The target, Enhancer of rudimentary from Mucoromycotina (possibly one domain of it): MSFHTILLVQPTNGANRTYSDFETIAATLDHVASLFEQKLQRENPRSGQIQYRAEDLFRFIDSYKEFVALVFDQTTQAYLPRDKEWIKDRLLAHFSQQNSAPSKHHNQSQQRQQQNNRSQSGRRW

The starting antibody Fv: VH: EVQLVQSGAEVKKPGSSVKVSCKASGYTFTSYFMHWVRQAPGQGLEWIGEIDPGNGDTKYNQKFKDRATLTVDKSTSTAYMELSSLRSEDTAVYYCARSKAKIFNNQFDVWGQGTLVTVSS VL: DIQMTQSPSSVSASVGDRVTITCKASQSIHMLLAWYQQKPGKSPKLLIYSANTLQSGVPSRFSDSGSGTDFTLTISSLQPEDFATYFCQQYFLLPFTFGGGTKVEIK

Residues are numbered sequentially along each chain, not by an antibody scheme. The site combines a target loop, Q51 to R53, with a helical surface where hydrophobic A54, L57, F58, L91, L92 and F95 lie among charged residues. Heavy-chain I103 and F104 rest on this surface, light-chain CDR-L1 and CDR-L3 pack alongside, and heavy-chain E50 forms a salt bridge with target R53. All structures are models, and every binding outcome is predicted from them rather than measured.

## Design 1: light-chain F96→W

Light-chain F96→W, in CDR-L3, is predicted to impair binding. The phenylalanine only grazes target R53, and with tryptophan the model cannot place the antibody confidently. The larger ring may fit poorly here, but there are no new contacts to confirm that. The starting sequence remains the working design.

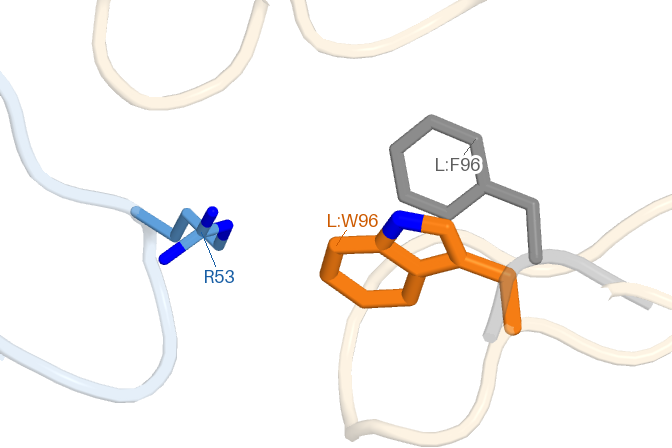
Light-chain F96→W beside target R53, with the old side chain gray, the new one orange and target residues blue. These views use one predicted model apiece and draw its polar contacts as dashes; only those that persist from model to model count as bonds in the text.

## Design 2: light-chain F92→K

Also in CDR-L3, light-chain F92→K is expected to reduce affinity and is dropped. The phenylalanine lies against target A54, E55 and F58, whereas the lysine variant has no reliable pose. Although lysine could in principle pair with E55, a flexible, charged side chain probably cannot replace a ring covering nonpolar surface.

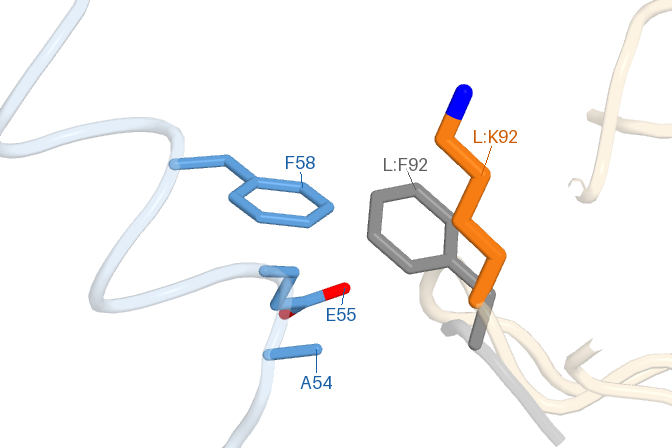
Light-chain F92→K with target A54, E55 and F58.

## Design 3: heavy-chain K100→L

The CDR-H3 mutation heavy-chain K100→L is predicted to stabilize the complex greatly. Lysine hardly reaches target N99, but leucine packs against it, and the antibody shifts position. Leucine may sit more comfortably here because it has no charge to be pulled out of water, although one contact may not explain so large a gain. This becomes the working design.

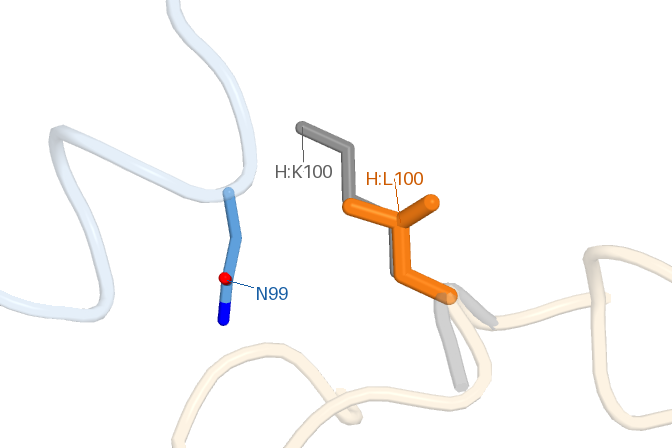
Heavy-chain K100→L near target N99, with the old binder laid onto the new pose.

## Design 4: heavy-chain I103→P and light-chain L32→F

Together, heavy-chain I103→P in CDR-H3 and light-chain L32→F in CDR-L1 are expected to enhance affinity. Proline keeps the isoleucine's contacts with target Y52 and R53, but gives up A54, L57 and a backbone hydrogen bond to N99. The new phenylalanine keeps the leucine's contact with target L92 and adds A54 and F58.

As the pose shifts, heavy-chain F104 reaches target L57, and light-chain S50 hydrogen-bonds to target S96. Packing is lost between heavy-chain K102 and target N99, light-chain M31 and target L92, and light-chain F92 and target A54. Proline may stiffen its loop while the aromatic ring covers more hydrophobic surface, but this design cannot divide the credit. Both mutations carry forward.

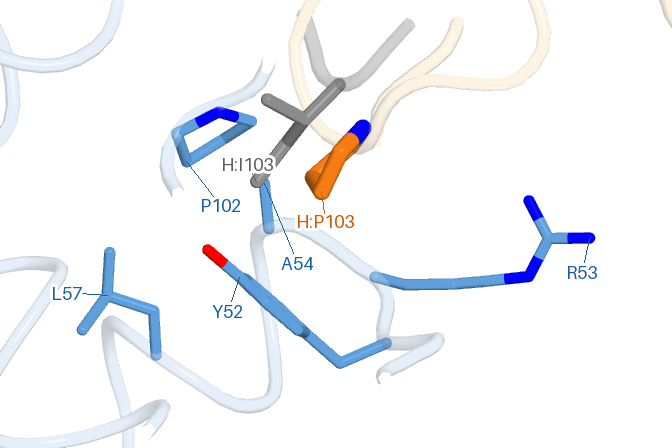
Heavy-chain I103→P with target Y52, R53, A54 and L57.

## Design 5: light-chain H30→I

Light-chain H30→I, in CDR-L1, is predicted to destabilize the complex severely. Histidine rests against target F58 in the working design, and no dependable pose emerges with isoleucine. Target E85, K88 and D89 are close by, so the position may need a ring that can both pack and hydrogen-bond. Histidine stays.

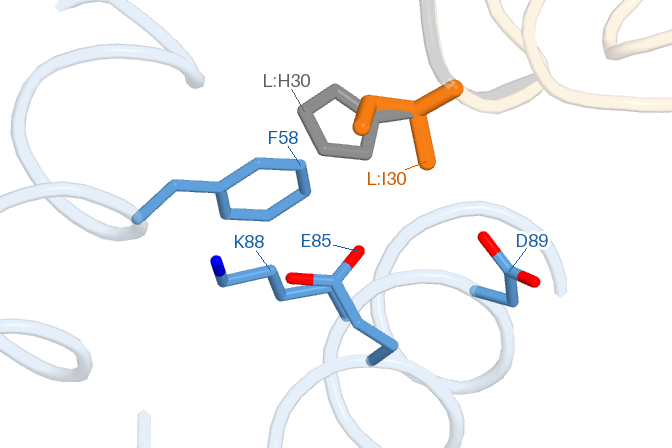
Light-chain H30→I laid onto the earlier pose, with target F58, E85, K88 and D89.

## Design 6: heavy-chain F104→V

In CDR-H3, heavy-chain F104→V is expected to reduce affinity sharply. The phenylalanine touches target A54, L57, F58, L91, L92 and F95, the hydrophobic center of the site. The valine variant cannot be placed with confidence. Valine is hydrophobic too, but is probably too short to span these residues, and the working design keeps its ring.

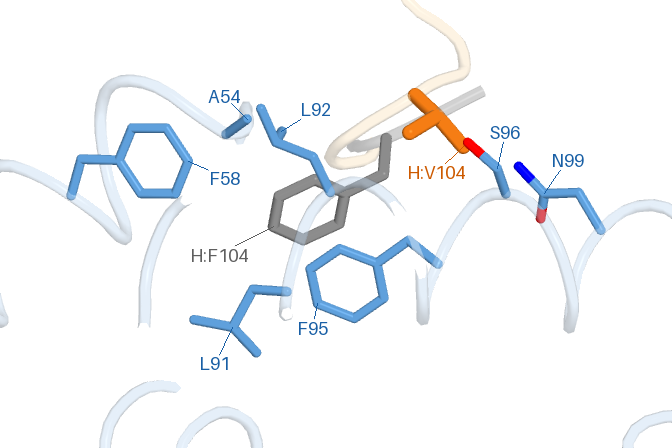
Heavy-chain F104→V among target A54, F58, L91, L92 and F95.

## Design 7: light-chain M31→F

The CDR-L1 mutation light-chain M31→F is predicted to impair binding and is not kept. Methionine packs against target D89, while phenylalanine touches both D89 and L92 in a shifted pose. The added contact does not explain the loss. One possibility is that a rigid ring adapts less well than methionine to this charged edge of the site.

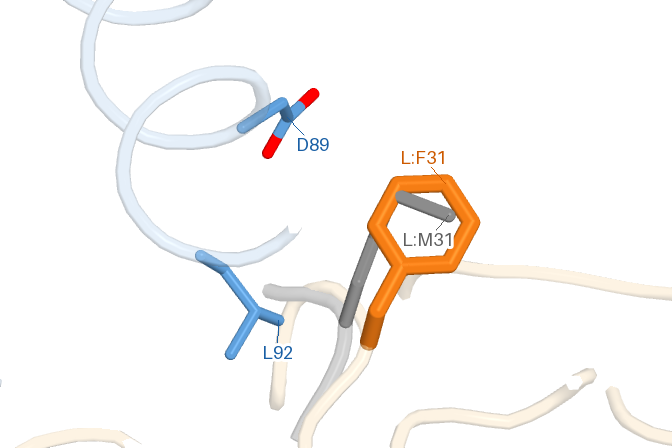
Light-chain M31→F beside target D89 and L92.

## Design 8: heavy-chain F33→Y

Heavy-chain F33→Y, in CDR-H1, is predicted to improve binding. By this stage the phenylalanine has no consistent target contact, and tyrosine just brushes target R53 and R124. The pose also moves, and light-chain H30 gains a hydrogen bond to target E85. The hydroxyl may suit the polar surroundings, or the benefit may come indirectly from the repositioning. Tyrosine joins the working design.

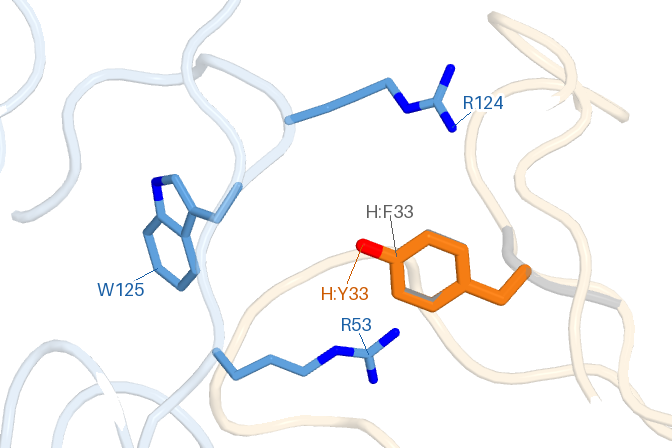
Heavy-chain F33→Y near target R53, R124 and W125, with the old binder laid onto the new pose.

## Design 9: heavy-chain Y33→E and P103→Y

Combining heavy-chain Y33→E in CDR-H1 with heavy-chain P103→Y in CDR-H3 is predicted to destabilize the complex greatly. Beforehand, the tyrosine lightly touches target R53 and R124, and the proline sits against target Y52 and R53. Afterward, the model finds no convincing arrangement. Losing the CDR-H1 ring, reshaping CDR-H3 or both could be responsible, and neither mutation is retained.

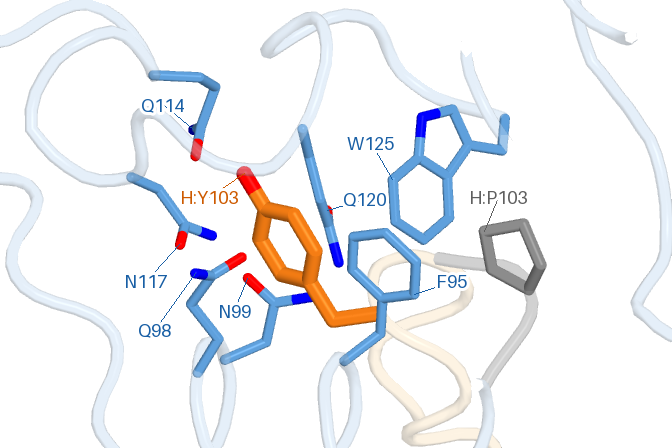
Heavy-chain P103→Y laid onto the earlier pose, with target residues including F95, Q98, N99 and W125.

## Design 10: heavy-chain L100→Y

Heavy-chain L100→Y, in CDR-H3, is expected to reduce affinity. Both side chains pack against target N99, though the pose changes, so that contact does not distinguish them. Since leucine fares better than both lysine and tyrosine, the position seems to prefer a nonpolar side chain of moderate size. Leucine remains.

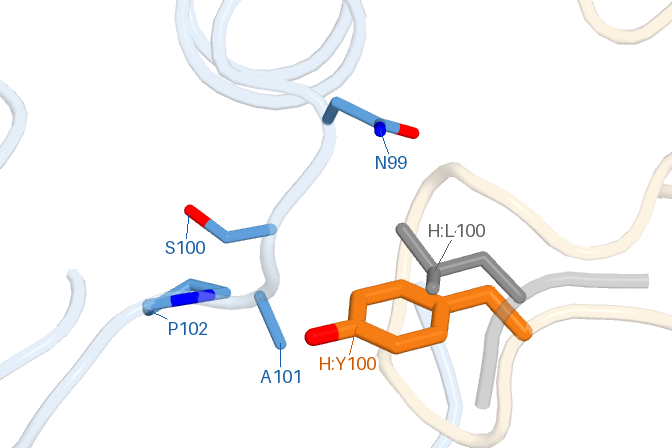
Heavy-chain L100→Y with target N99, S100, A101 and P102.

## Design 11: heavy-chain K102→G

Predicted binding is about the same after heavy-chain K102→G in CDR-H3. Lysine skims target N99, G122 and R123, and glycine only skims target H105. In the shifted pose, light-chain M31 packs against target D89 and light-chain S67 hydrogen-bonds to it. Meanwhile, heavy-chain F104 loses target F58, and heavy-chain N105 loses its hydrogen bonds to target S96 and N99. These gains and losses may cancel, and the working design is unchanged.

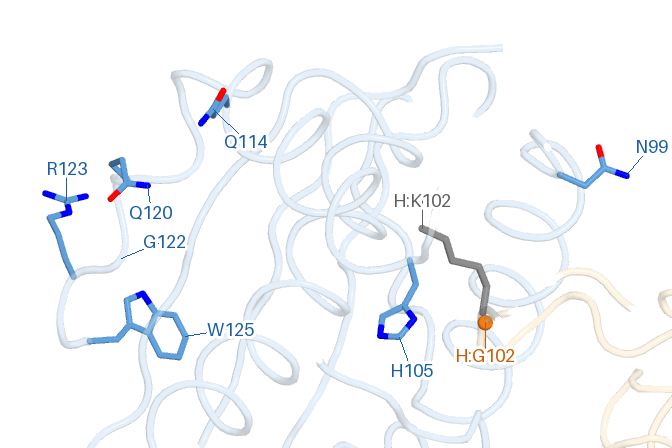
Heavy-chain K102→G with target residues including N99, H105, G122 and R123.

## Design 12: heavy-chain G26→N and K59→D

Heavy-chain G26→N in CDR-H1 and heavy-chain K59→D in CDR-H2 are together expected to leave affinity essentially unchanged. Neither residue at position 26 makes steady contact with the target. At position 59, a glancing contact with target R53 becomes a salt bridge as the pose shifts. That arginine already pairs with heavy-chain E50 in the working design, so another acid may add little, though the two mutations are not tested separately. Neither carries forward.

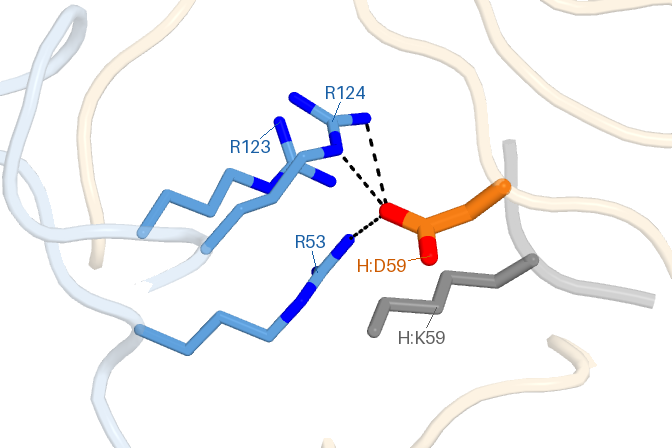
Heavy-chain K59→D with target R53, R123 and R124.

## Design 13: heavy-chain N105→S

Back in CDR-H3, heavy-chain N105→S is predicted to impair binding. Asparagine hydrogen-bonds to target N99 and the backbone of S96, whereas serine scarcely reaches target F95 and S96. Heavy-chain F104 also loses its backbone hydrogen bond to target S96, although heavy-chain Y33 gains packing against target R53. Serine appears too short to sustain the polar network, so asparagine is kept.

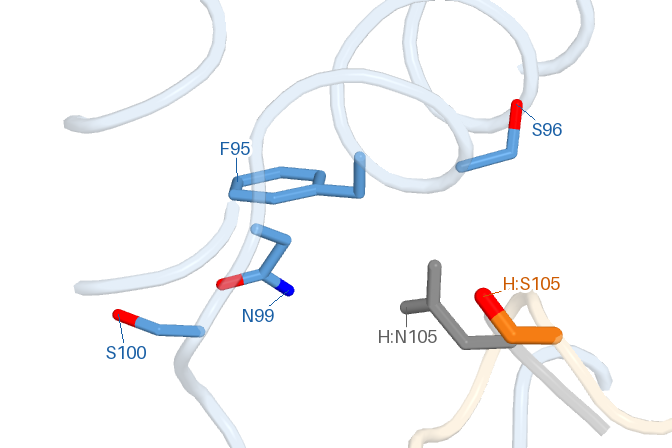
Heavy-chain N105→S with target F95, S96, N99 and S100.

## Design 14: light-chain M31→Y

Light-chain M31→Y, in CDR-L1, is predicted to destabilize the complex. Methionine now touches target D89 and L92 only lightly, and tyrosine packs against both. Heavy-chain Y33 gains a hydrogen bond to target Q51, but light-chain H30 loses its bond to target E85. Both aromatic replacements thus add local packing yet fare worse, suggesting that bulk here disturbs the surrounding fit. The working design retains methionine.

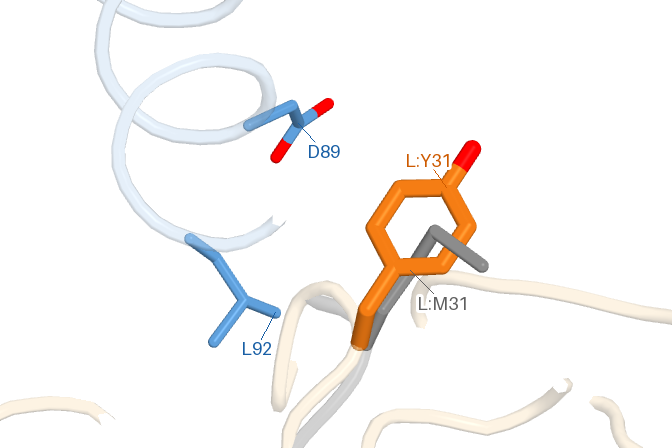
Light-chain M31→Y beside target D89 and L92, with the old binder laid onto the new pose.

## Design 15: heavy-chain P103→I

Heavy-chain P103→I, which restores the starting CDR-H3 residue, is expected to reduce affinity greatly. Proline lies against target Y52 and R53, and without it the model yields no trustworthy pose. This single mutation shows that proline matters in the present background, which includes light-chain F32 and heavy-chain Y33. Isoleucine reaches more of the target in earlier designs, so proline's advantage probably lies in loop shape. Proline is retained.

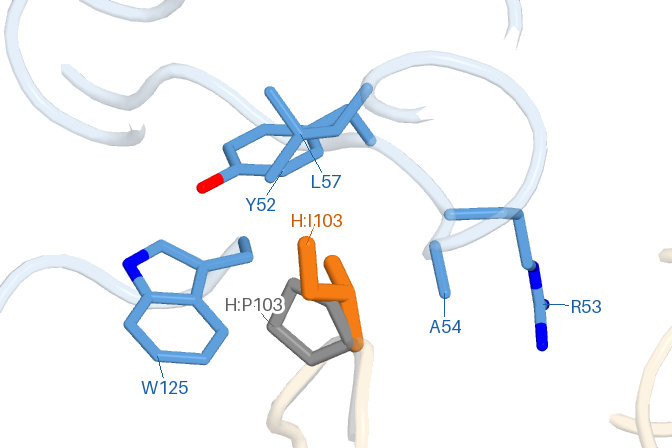
Heavy-chain P103→I laid onto the earlier pose, with target Y52, R53, A54 and L57.

## Design 16: heavy-chain D52→F

Heavy-chain D52→F, in CDR-H2, makes little difference to the predicted stability of the complex. A hydrogen bond to target Q51 gives way to packing against Q49 and Q51. The pose shifts, bringing heavy-chain Y33 against target R53, while heavy-chain L100 loses its packing with target N99. Hydrogen bonds from the heavy-chain F104 backbone to target S96 and from light-chain H30 to target E85 also disappear. The exchange appears roughly even, and aspartate stays.

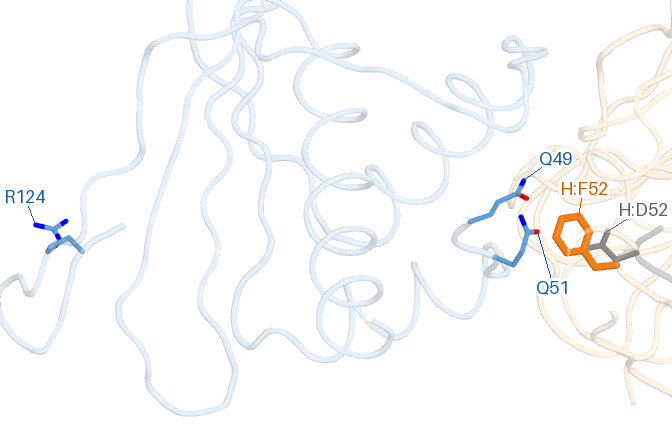
Heavy-chain D52→F with target Q49, Q51 and R124.

## Design 17: heavy-chain N55→Q

With heavy-chain N55→Q, also in CDR-H2, affinity is expected to hold steady. Asparagine hydrogen-bonds to target Q51, while the longer glutamine makes no lasting contact. That bond probably contributes little, perhaps because water readily replaces it. The mutation is not adopted.

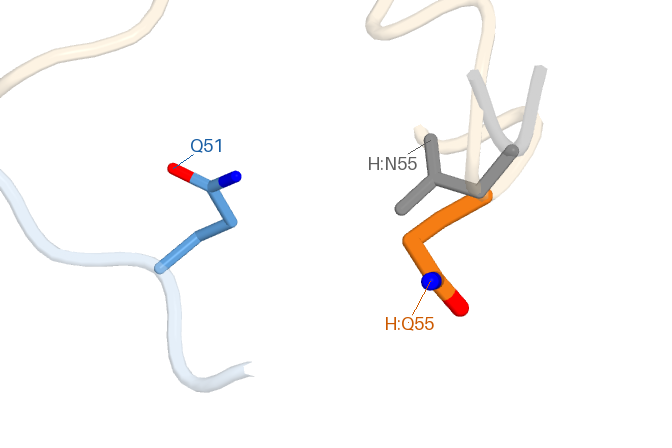
Heavy-chain N55→Q beside target Q51.

## What the target favors

The best overall is design 8, carrying heavy-chain F33→Y, K100→L and I103→P with light-chain L32→F. It is predicted to bind far better than the start, and its modeled interface is moderately confident.

Its sequence: VH: EVQLVQSGAEVKKPGSSVKVSCKASGYTFTSYYMHWVRQAPGQGLEWIGEIDPGNGDTKYNQKFKDRATLTVDKSTSTAYMELSSLRSEDTAVYYCARSLAKPFNNQFDVWGQGTLVTVSS VL: DIQMTQSPSSVSASVGDRVTITCKASQSIHMFLAWYQQKPGKSPKLLIYSANTLQSGVPSRFSDSGSGTDFTLTISSLQPEDFATYFCQQYFLLPFTFGGGTKVEIK

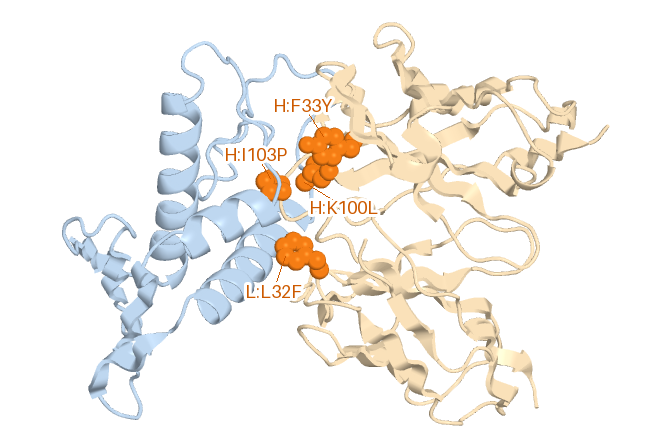
The final complex, with the target pale blue, the binder pale orange and side chains that differ from the start as orange spheres.

The predictions favor aromatic coverage of the target's hydrophobic helical surface. Heavy-chain F104 is central, with light-chain F92 packing nearby on target E55 and F58. Light-chain F32 also covers this surface, though its contribution is never isolated. Around the central ring, the heavy chain does best with proline at 103, a medium-sized nonpolar leucine at 100, and an asparagine at 105 that can hydrogen-bond to target S96 and N99.

At the polar edges, the models prefer rings with polar groups: light-chain H30 by target F58 and E85, and heavy-chain Y33 near target R53. Heavy-chain E50 supplies a salt bridge to that arginine but is never varied. The mutations tried at heavy-chain 26, 52, 55, 59 and 102 make little predicted difference.

The predictions argue against shrinking heavy-chain F104 or N105, replacing heavy-chain P103, putting lysine at light-chain 92, or making light-chain 30 purely aliphatic. They also disfavor aromatic bulk at light-chain 31 and heavy-chain 100, and a larger ring at light-chain 96. On this target, an added contact seems to help only when the rest of the interface can accommodate it.